# Shaping a nanobody against a Vibrio DnaJ-related protein

The target was a DnaJ-related domain-containing protein from Vibrio.

Target sequence: MTGSTECEVKSHRQADNPLLWSVLHLIENNVDGLKIHTLASQLADAGLIPSLDESPEKDLFKRNFLLMNALYQLQELLIPEKWLQVEAMNIQLFSYRSGENAIDKNNPLREYYLDWSHYEADTGEVKRLYG

Starting nanobody sequence: QVQLQESGGGLVQPGGSLRLSCAASGDTDNIIATGWYRQAPGHQRELVAVKTSRGLSLYTESVKGRFTISRDNARKMVYLQMNSLKPEDTAVYYCNANKYNGVDPPYPFQDYWGQGTQVTVSS

Predicted complex (target, then binder):
């Protein structure tokens, strides 16, 4: 058994996200919540997000994909002990369920980012998402 | 470096219980998450349960309410109490620790793995 932190995102629908524990660590240490861009910049400043693509546009997309994937996975893993609100202006753990932090199984963004087949989006898909 | 050694696996009947233990040794400073993954033949390794350094417990859906993870920091032990076992729980269970090294980008976090312990649930 080899210990590995290498990203293995391409092979499976339930692939381990290499950012999962670093994302959770930052959220736990920011009890008053974080904006998503602050979380992304803290990961980058700590060197936790390597270059993921030679294309700057695909690299940005993949970084966002890994971050959002980690957040939505954590929502599911943490209930019922904690409830993770995932909104652009507030990423925050709560001890209680609310409408703002409850998991919405019908959320199209959640469905999109939990599906690893989207990680290798082509250039046209990236432009439509960020265009 | 962190060394992890599992124990407590075995053969058990459906509905039974087992308690897995994981002993950590070596440089255990800055471990931020410790827990258990499992892998059945022909399947990918999956997270089972994790305890964070701040005391949060995470569980995959299929084990919620049946498995309990706990940690004894003084003895450097992590335990997985497995109740109401099902044939679907048959797998090799691996102890895992994620440690923040803090110094060398791009991957300042590193996973350490035990050698695994077999759990078999059959009638």
């Amino acid at each position: 058994m080899t210990g590995s932190t290498e990203c293995e995102v391409k092979s499976h629908r339930q692939a381990d996200n290499p950012l999962l524990w670093s994302v959770l660590h930052l959220i736990e240490n920011n009890v008053d919540g974080l904006k998503i861009h602050t979380l992304a910049s803290q990961l980058a400043d700590a060197g936790l997000i390597p270059s993921l693509d030679e294309s700057p546009e695909k690299d940005l997309f993949k970084r966002n994909f890994l971050l959002m994937n980690a957040l939505y996975q954590l929502q599911e893993l943490l209930i019922p002990e904690k409830w993770l609100q995932v909104e652009a202006m507030n990423i925050q753990l709560f001890s209680y369920r609310s409408g703002e932090n409850a998991i919405d199984k019908n959320n199209p963004l959640r469905e999109y980012y939990l599906d690893w087949s989207h990680y290798e989006a082509d250039t046209g898909e990236v432009k439509r998402l960020y265009g | 470096q962190v060394q992890l050694q599992e124990s407590g696996g075995g053969l058990v009947q459906p509905g039974g219980s087992l308690r897995l233990s994981c002993a950590a040794s070596g440089d255990t400073d800055n471990i931020i998450a410790t827990g258990w993954y499992r892998q059945a033949p022909g399947h990918q390794r999956e997270l089972v349960a994790v305890k964070t350094s701040r005391g949060l417990s995470l569980y995959t859906e299929s084990v919620k309410g049946r498995f309990t993870i706990s940690r004894d920091n003084a003895r450097k032990m992590v335990y997985l109490q497995m109740n109401s076992l099902k044939p679907e729980d048959t797998a090799v269970y691996y102890c895992n620790a994620n440690k923040y090294n803090g110094v060398d980008p791009p991957y300042p976090f590193q996973d350490y793995w035990g050698q695994g312990t077999q759990v078999t649930v059959s009638s």

The site centred on a target helix bearing W21, S22, L24, H25 and E28, flanked by the L48 loop and the stretch from E76 to K82. Initially, binder I32, A33, L47, V50 and N98 surrounded target W21. The binder's CDR2 loop met target E28, L77 and E81, while CDR3 reached target L48.

Residues are numbered sequentially along each chain, without an antibody numbering scheme. All structures and binding effects here were computed, not measured, and may be mistaken. Each round mutated the incumbent, the best design so far.

## Round 1

With R54G and Y100E, predicted binding was stronger, and this design became the incumbent. In CDR2, R54 had lain against target E28 and hydrogen-bonded to N29, whereas glycine only grazed E28. In CDR3, Y100 had lacked a steady partner, and glutamate just reached target H25. The binder also shifted, perhaps freed by losing the long arginine, but the contacts did not clearly explain the gain.

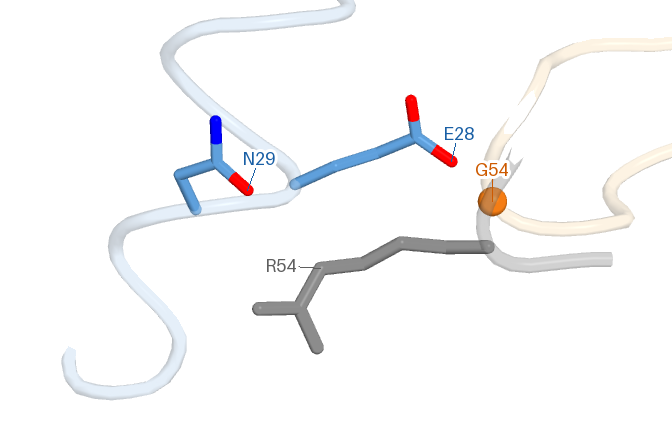
R54G near target E28 and N29, with the old side chain gray, the new one orange and target residues blue. These views use one predicted model apiece and draw its polar contacts as dashes; the discussion ignores those that don't recur across predictions.

## Round 2

G54N and P108M were predicted to be deleterious, and both were dropped. Asparagine gained a hydrogen bond to target E28, but methionine lost the CDR3 proline's contacts with target G47 and L48. Glycine permits unusual backbone angles and proline restricts them, so either replacement may have disturbed a loop.

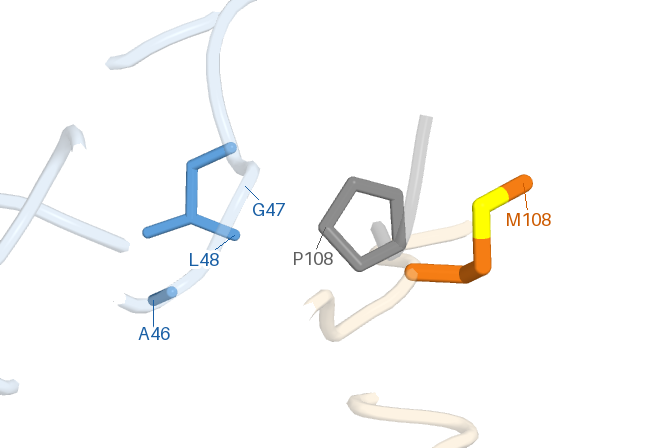
P108M beside target A46, G47 and L48.

## Round 3

After A33M and N98H, the modelled interface improved, and both were carried forward. In CDR1, methionine extended alanine's contact with target W21 to L24 and H25. In CDR3, histidine met W21 as asparagine had, now offering an aromatic ring. The binder moved, bringing its F109 against W21 too. Fuller coverage of the helix may have helped, though neither mutation was tested alone.

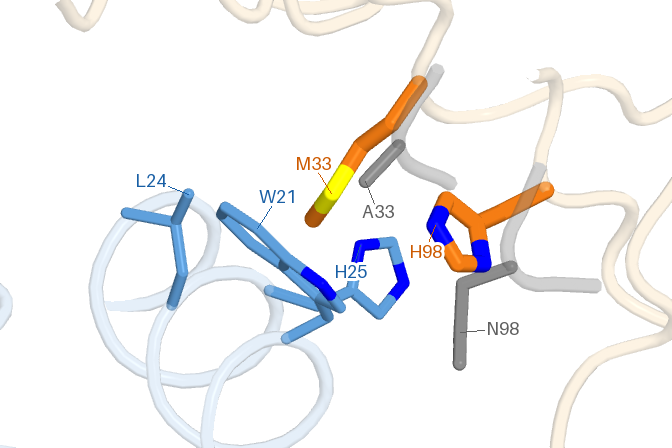
A33M and N98H with target W21, L24 and H25.

## Round 4

S57N and L58F, both in CDR2, weakened predicted binding, so the incumbent stayed. Binder position 57 lost its backbone hydrogen bond to target E81. Phenylalanine kept leucine's contacts with target L24, L77 and L78 and added W21 and E81, but the binder shifted and its M33 and L47 lost contacts on the helix. The larger ring may have displaced its neighbours.

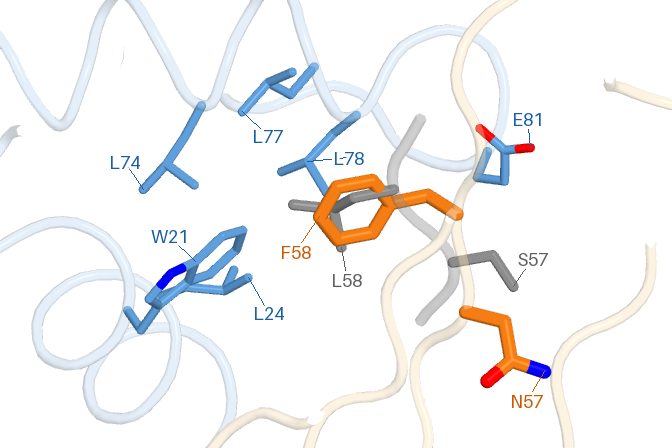
L58F and S57N among target W21, L24, L74, L77, L78 and E81.

## Round 5

M33A and L56S were predicted to be beneficial, giving a new incumbent. In CDR2, leucine had rested against target E28 and K82, and serine hydrogen-bonded to both. A small hydroxyl plausibly suited these charged neighbours better than a hydrocarbon did. Restored binder A33 touched only target W21, and in the shifted pose binder E100 hydrogen-bonded to target S22. The methionine from round 3 was therefore dispensable in this setting.

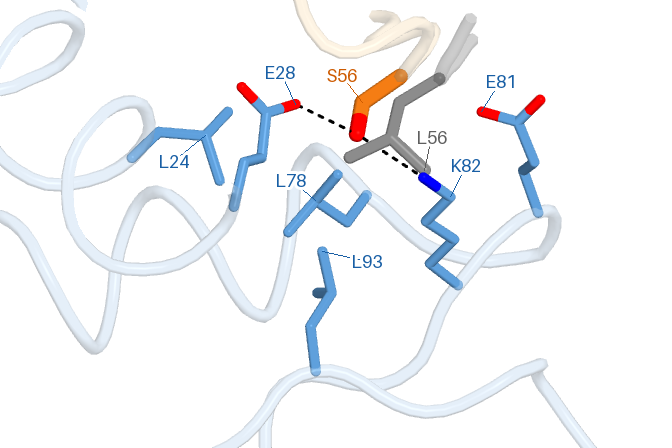
L56S with nearby target residues, including E28, E81 and K82.

## Round 6

With I32F and S57A, the modelled interface deteriorated sharply, and the pair was discarded. In CDR1, phenylalanine touched target W21 and H25, as isoleucine had. Binder position 57 lost its backbone bond to target E81, and binder E100 traded target S22 and L48 for H25. Alanine retains the same backbone groups as serine, so the lost bond suggested a change in local geometry.

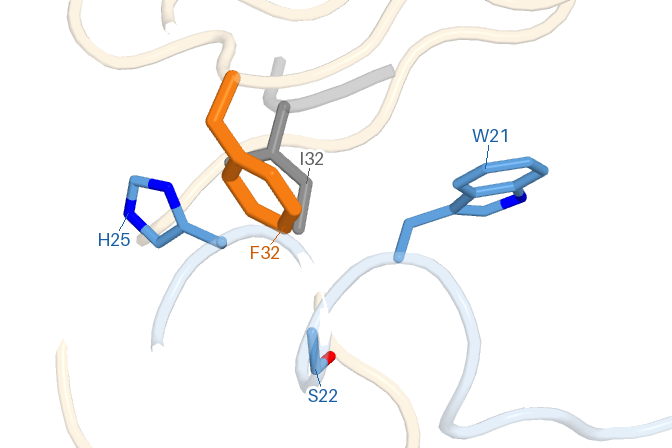
I32F beside target W21, S22 and H25.

## Round 7

V103D and Y107K, both in CDR3, were predicted to be neutral and were not kept. Aspartate gave up valine's contact with target A46, while neither residue at binder position 107 had a steady partner. The A46 contact apparently mattered little.

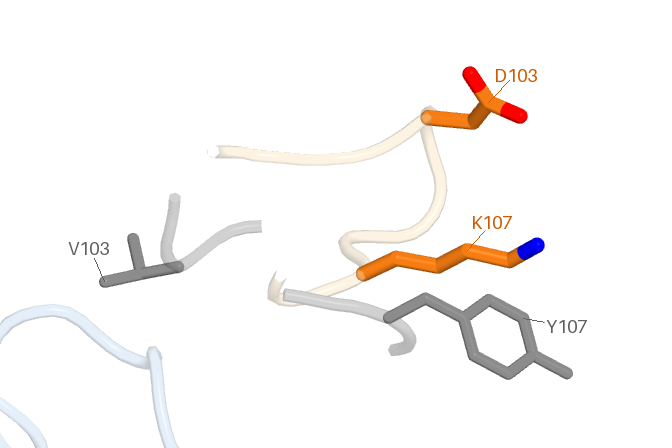
V103D and Y107K, with the old binder laid onto the new pose and no target residue close enough to draw.

## Round 8

Pairing Y107K with F109A left predicted binding about the same, and the incumbent stood. Alanine lost the phenyl ring's contacts with target P18 and Y130, and lysine only brushed target A46 to L48. New contacts, including a hydrogen bond from binder Y37 to target W21, may have compensated.

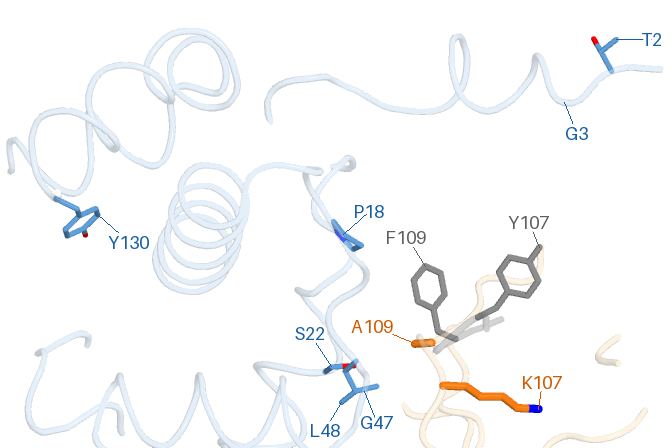
F109A and Y107K with target residues including P18, S22, G47, L48 and Y130.

## Round 9

S57N and P108L made little difference to predicted binding, and neither was adopted. Leucine lost proline's packing against target L48 and Y130, while asparagine this time hydrogen-bonded to target E81. Tolerance of S57N here pointed toward L58F as the trouble in round 4, although the incumbents differed.

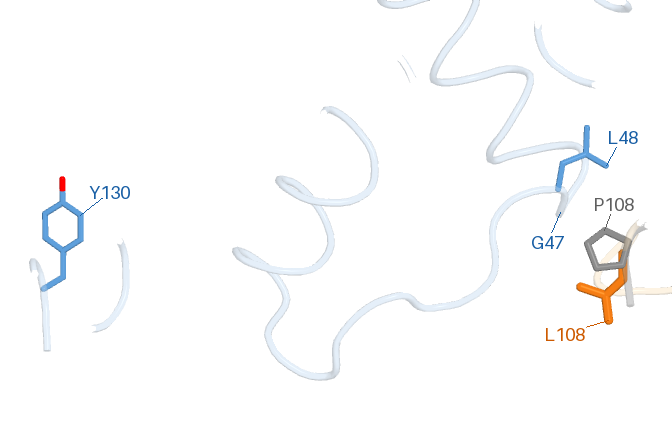
P108L near target G47, L48 and Y130.

## Round 10

Predicted binding was far weaker with G54S and Y59E, leaving the incumbent in place. Serine gained a hydrogen bond to target E28, but binder position 59 lost its backbone-to-backbone bond with target L77. Binder T52, S56 and K64 also lost bonds, to target E28, K82 and E76 respectively. The pair seemed to loosen the polar network in and around CDR2.

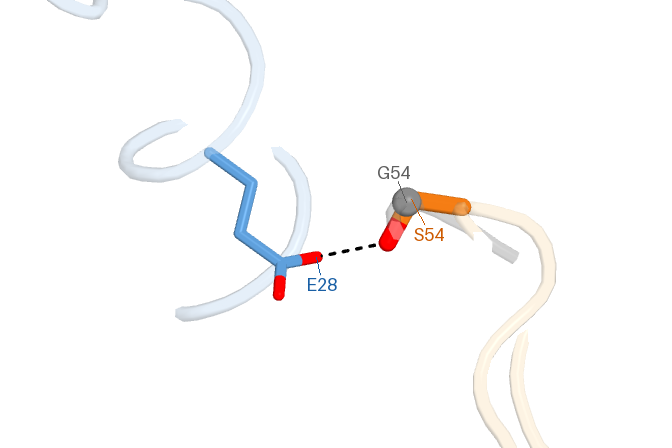
G54S beside target E28.

## Round 11

Under H98Y and V103D, the modelled interface held level, so the incumbent remained. Tyrosine kept histidine's contact with target W21 and added hydrogen bonds to target S22 and the P18 backbone. Aspartate again lost target A46. New hydrogen bonds may yield little because they replace bonds to water.

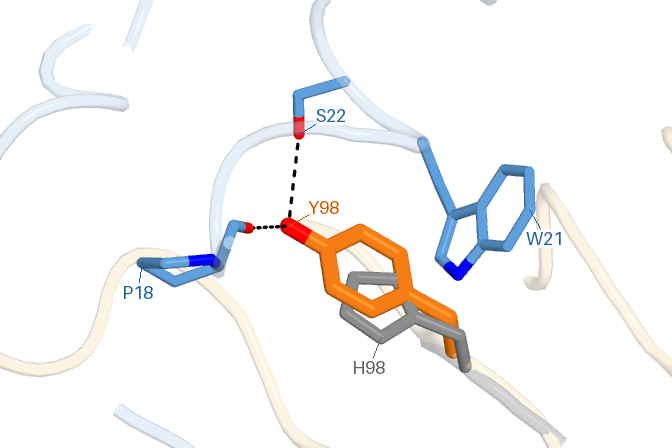
H98Y with target P18, W21 and S22.

## Round 12

S53D and G102M were predicted to be neutral and were left behind. Binder position 53 skimmed target H25 with either side chain. In CDR3, methionine lost glycine's faint contact with target A46 and G47. Both positions appeared peripheral.

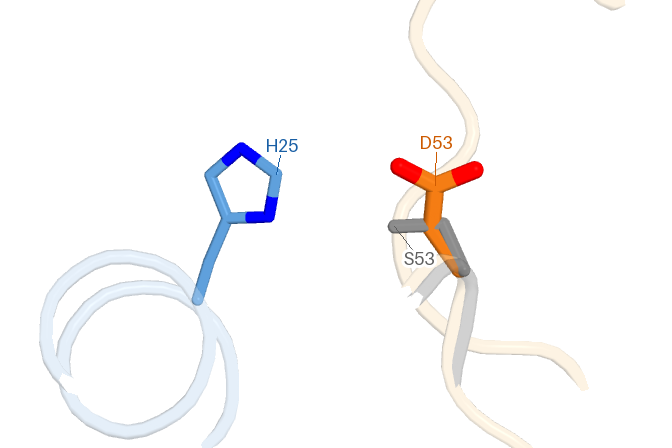
S53D near target H25.

## Round 13

I32L and S56H made predicted binding much weaker and were rejected. Leucine retained target W21 and H25 and added S22. Histidine still hydrogen-bonded to target E28 but, unlike serine, only packed against K82. Breaking that bridge was a plausible cost, though the altered branching at binder position 32 could also have contributed.

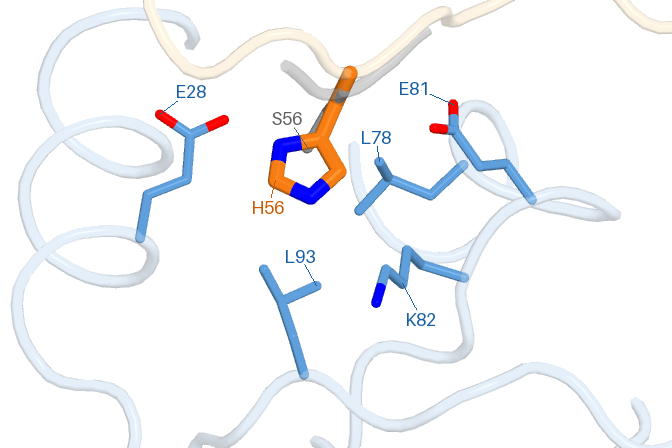
S56H among target E28, L78, E81, K82 and L93.

## Round 14

S56Y and Q110V were predicted to be strongly deleterious, and the incumbent was retained. Tyrosine lay against target E28, K82 and L93 without serine's hydrogen bonds, and binder Y59 lost its backbone bond to target L77. Binder position 110 had no steady contact before or after, making bulk at 56 the likelier cause.

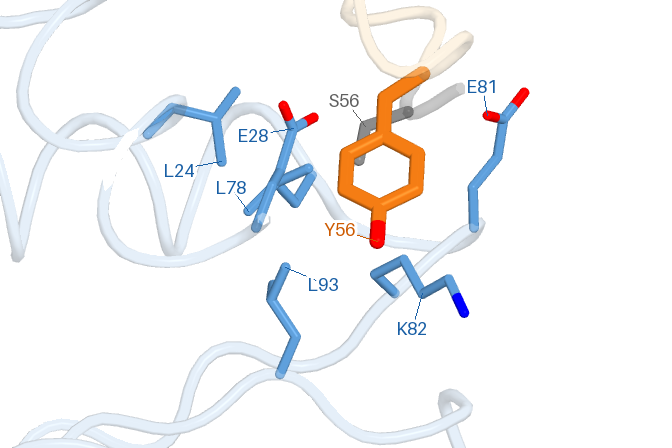
S56Y with target residues including E28, K82 and L93.

## Round 15

T52H and V103F caused the modelled interface to deteriorate, and neither was kept. In CDR2, histidine preserved threonine's bond to target E28, bonded to the W21 backbone and pressed against W21, L24 and H25. Phenylalanine spread from target A46 to D45 and G47. These added contacts did not explain the decline, though binder I32 losing target H25 hinted at crowding.

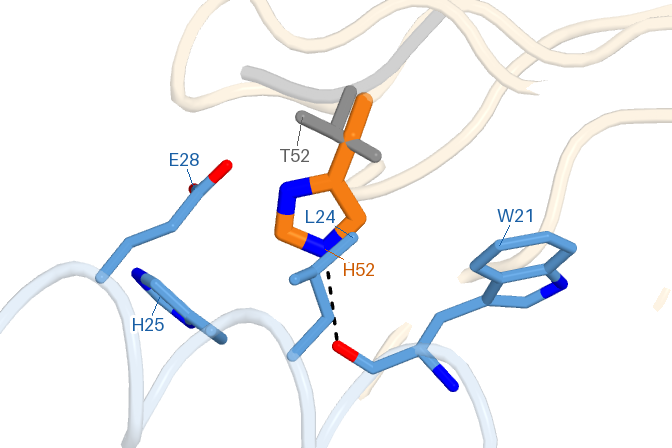
T52H beside target W21, L24, H25 and E28.

## Round 16

With V50W and L58W, predicted binding was far weaker, and the incumbent stayed. Both original CDR2 residues had touched target W21, with binder L58 also meeting target L24, L77 and L78. The mutant could not be placed reliably, so its contacts were unknown. Two tryptophans were probably too large for this hydrophobic patch.

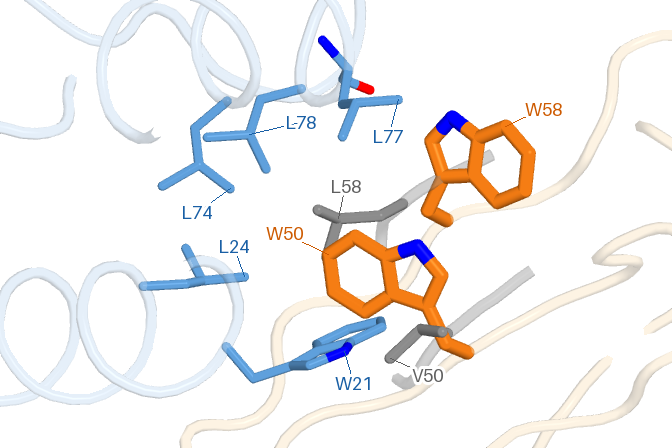
L58W and V50W with target W21, L24, L74, L77 and L78.

## Round 17

H98F and F109E left predicted binding essentially unchanged and were not adopted. Phenylalanine met target W21 as histidine had, suggesting that several rings could serve there. Glutamate lost the contacts with target P18 and Y130 at little apparent cost, echoing round 8.

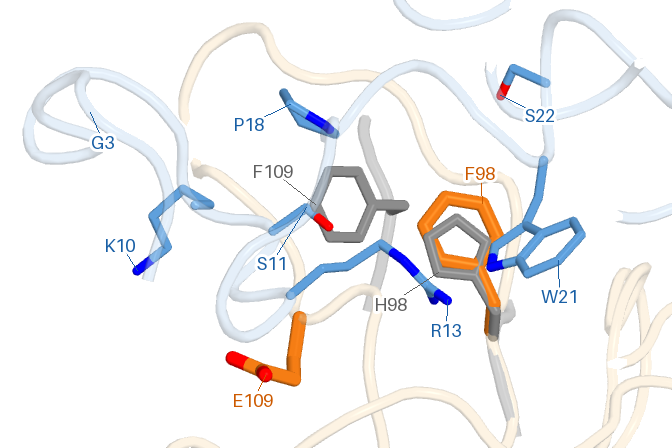
H98F and F109E with target residues including P18, W21 and S22.

## The final design

The best design was the incumbent from round 5, carrying R54G, L56S, N98H and Y100E. Its predicted binding was far stronger than that of the starting nanobody, and its interface was modelled with confidence.

Final sequence: QVQLQESGGGLVQPGGSLRLSCAASGDTDNIIATGWYRQAPGHQRELVAVKTSGGSSLYTESVKGRFTISRDNARKMVYLQMNSLKPEDTAVYYCNAHKENGVDPPYPFQDYWGQGTQVTVSS

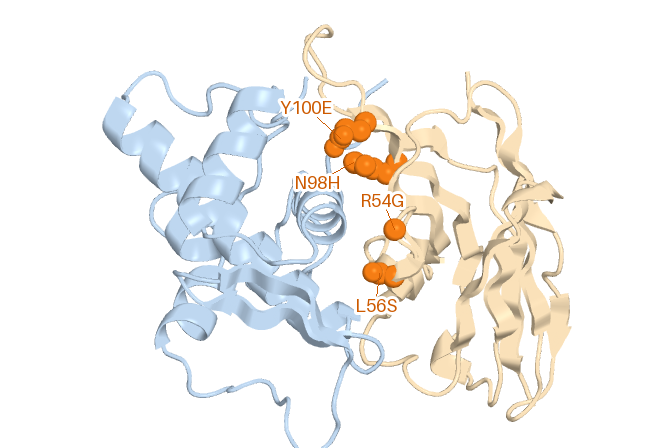
The final complex, with the target pale blue, the binder pale orange and side chains that differ from the start as orange spheres.

## What this target wants from a binder

Because mutations came in pairs, preferences at single positions remain inferences. The predictions favored modest aliphatic side chains at binder I32, A33, L47, V50 and L58 around target W21 and the nearby leucines. At binder position 98, histidine, tyrosine and phenylalanine all appeared acceptable.

They also favored a compact polar network: binder T52 bonded to target E28, a small S56 bridged target E28 and K82, and glycine occupied binder position 54. The backbones of binder S57 and Y59, together with framework K64, held the target's E76 to E81 stretch, while binder E100 bonded to target S22.

Binder positions 53, 102, 107 and 109 tolerated the substitutions tried. The changes to avoid, by these predictions, were large rings at binder positions 50, 52, 56 and 58, replacement of binder I32, and anything that disrupted the backbone pairing with target L77.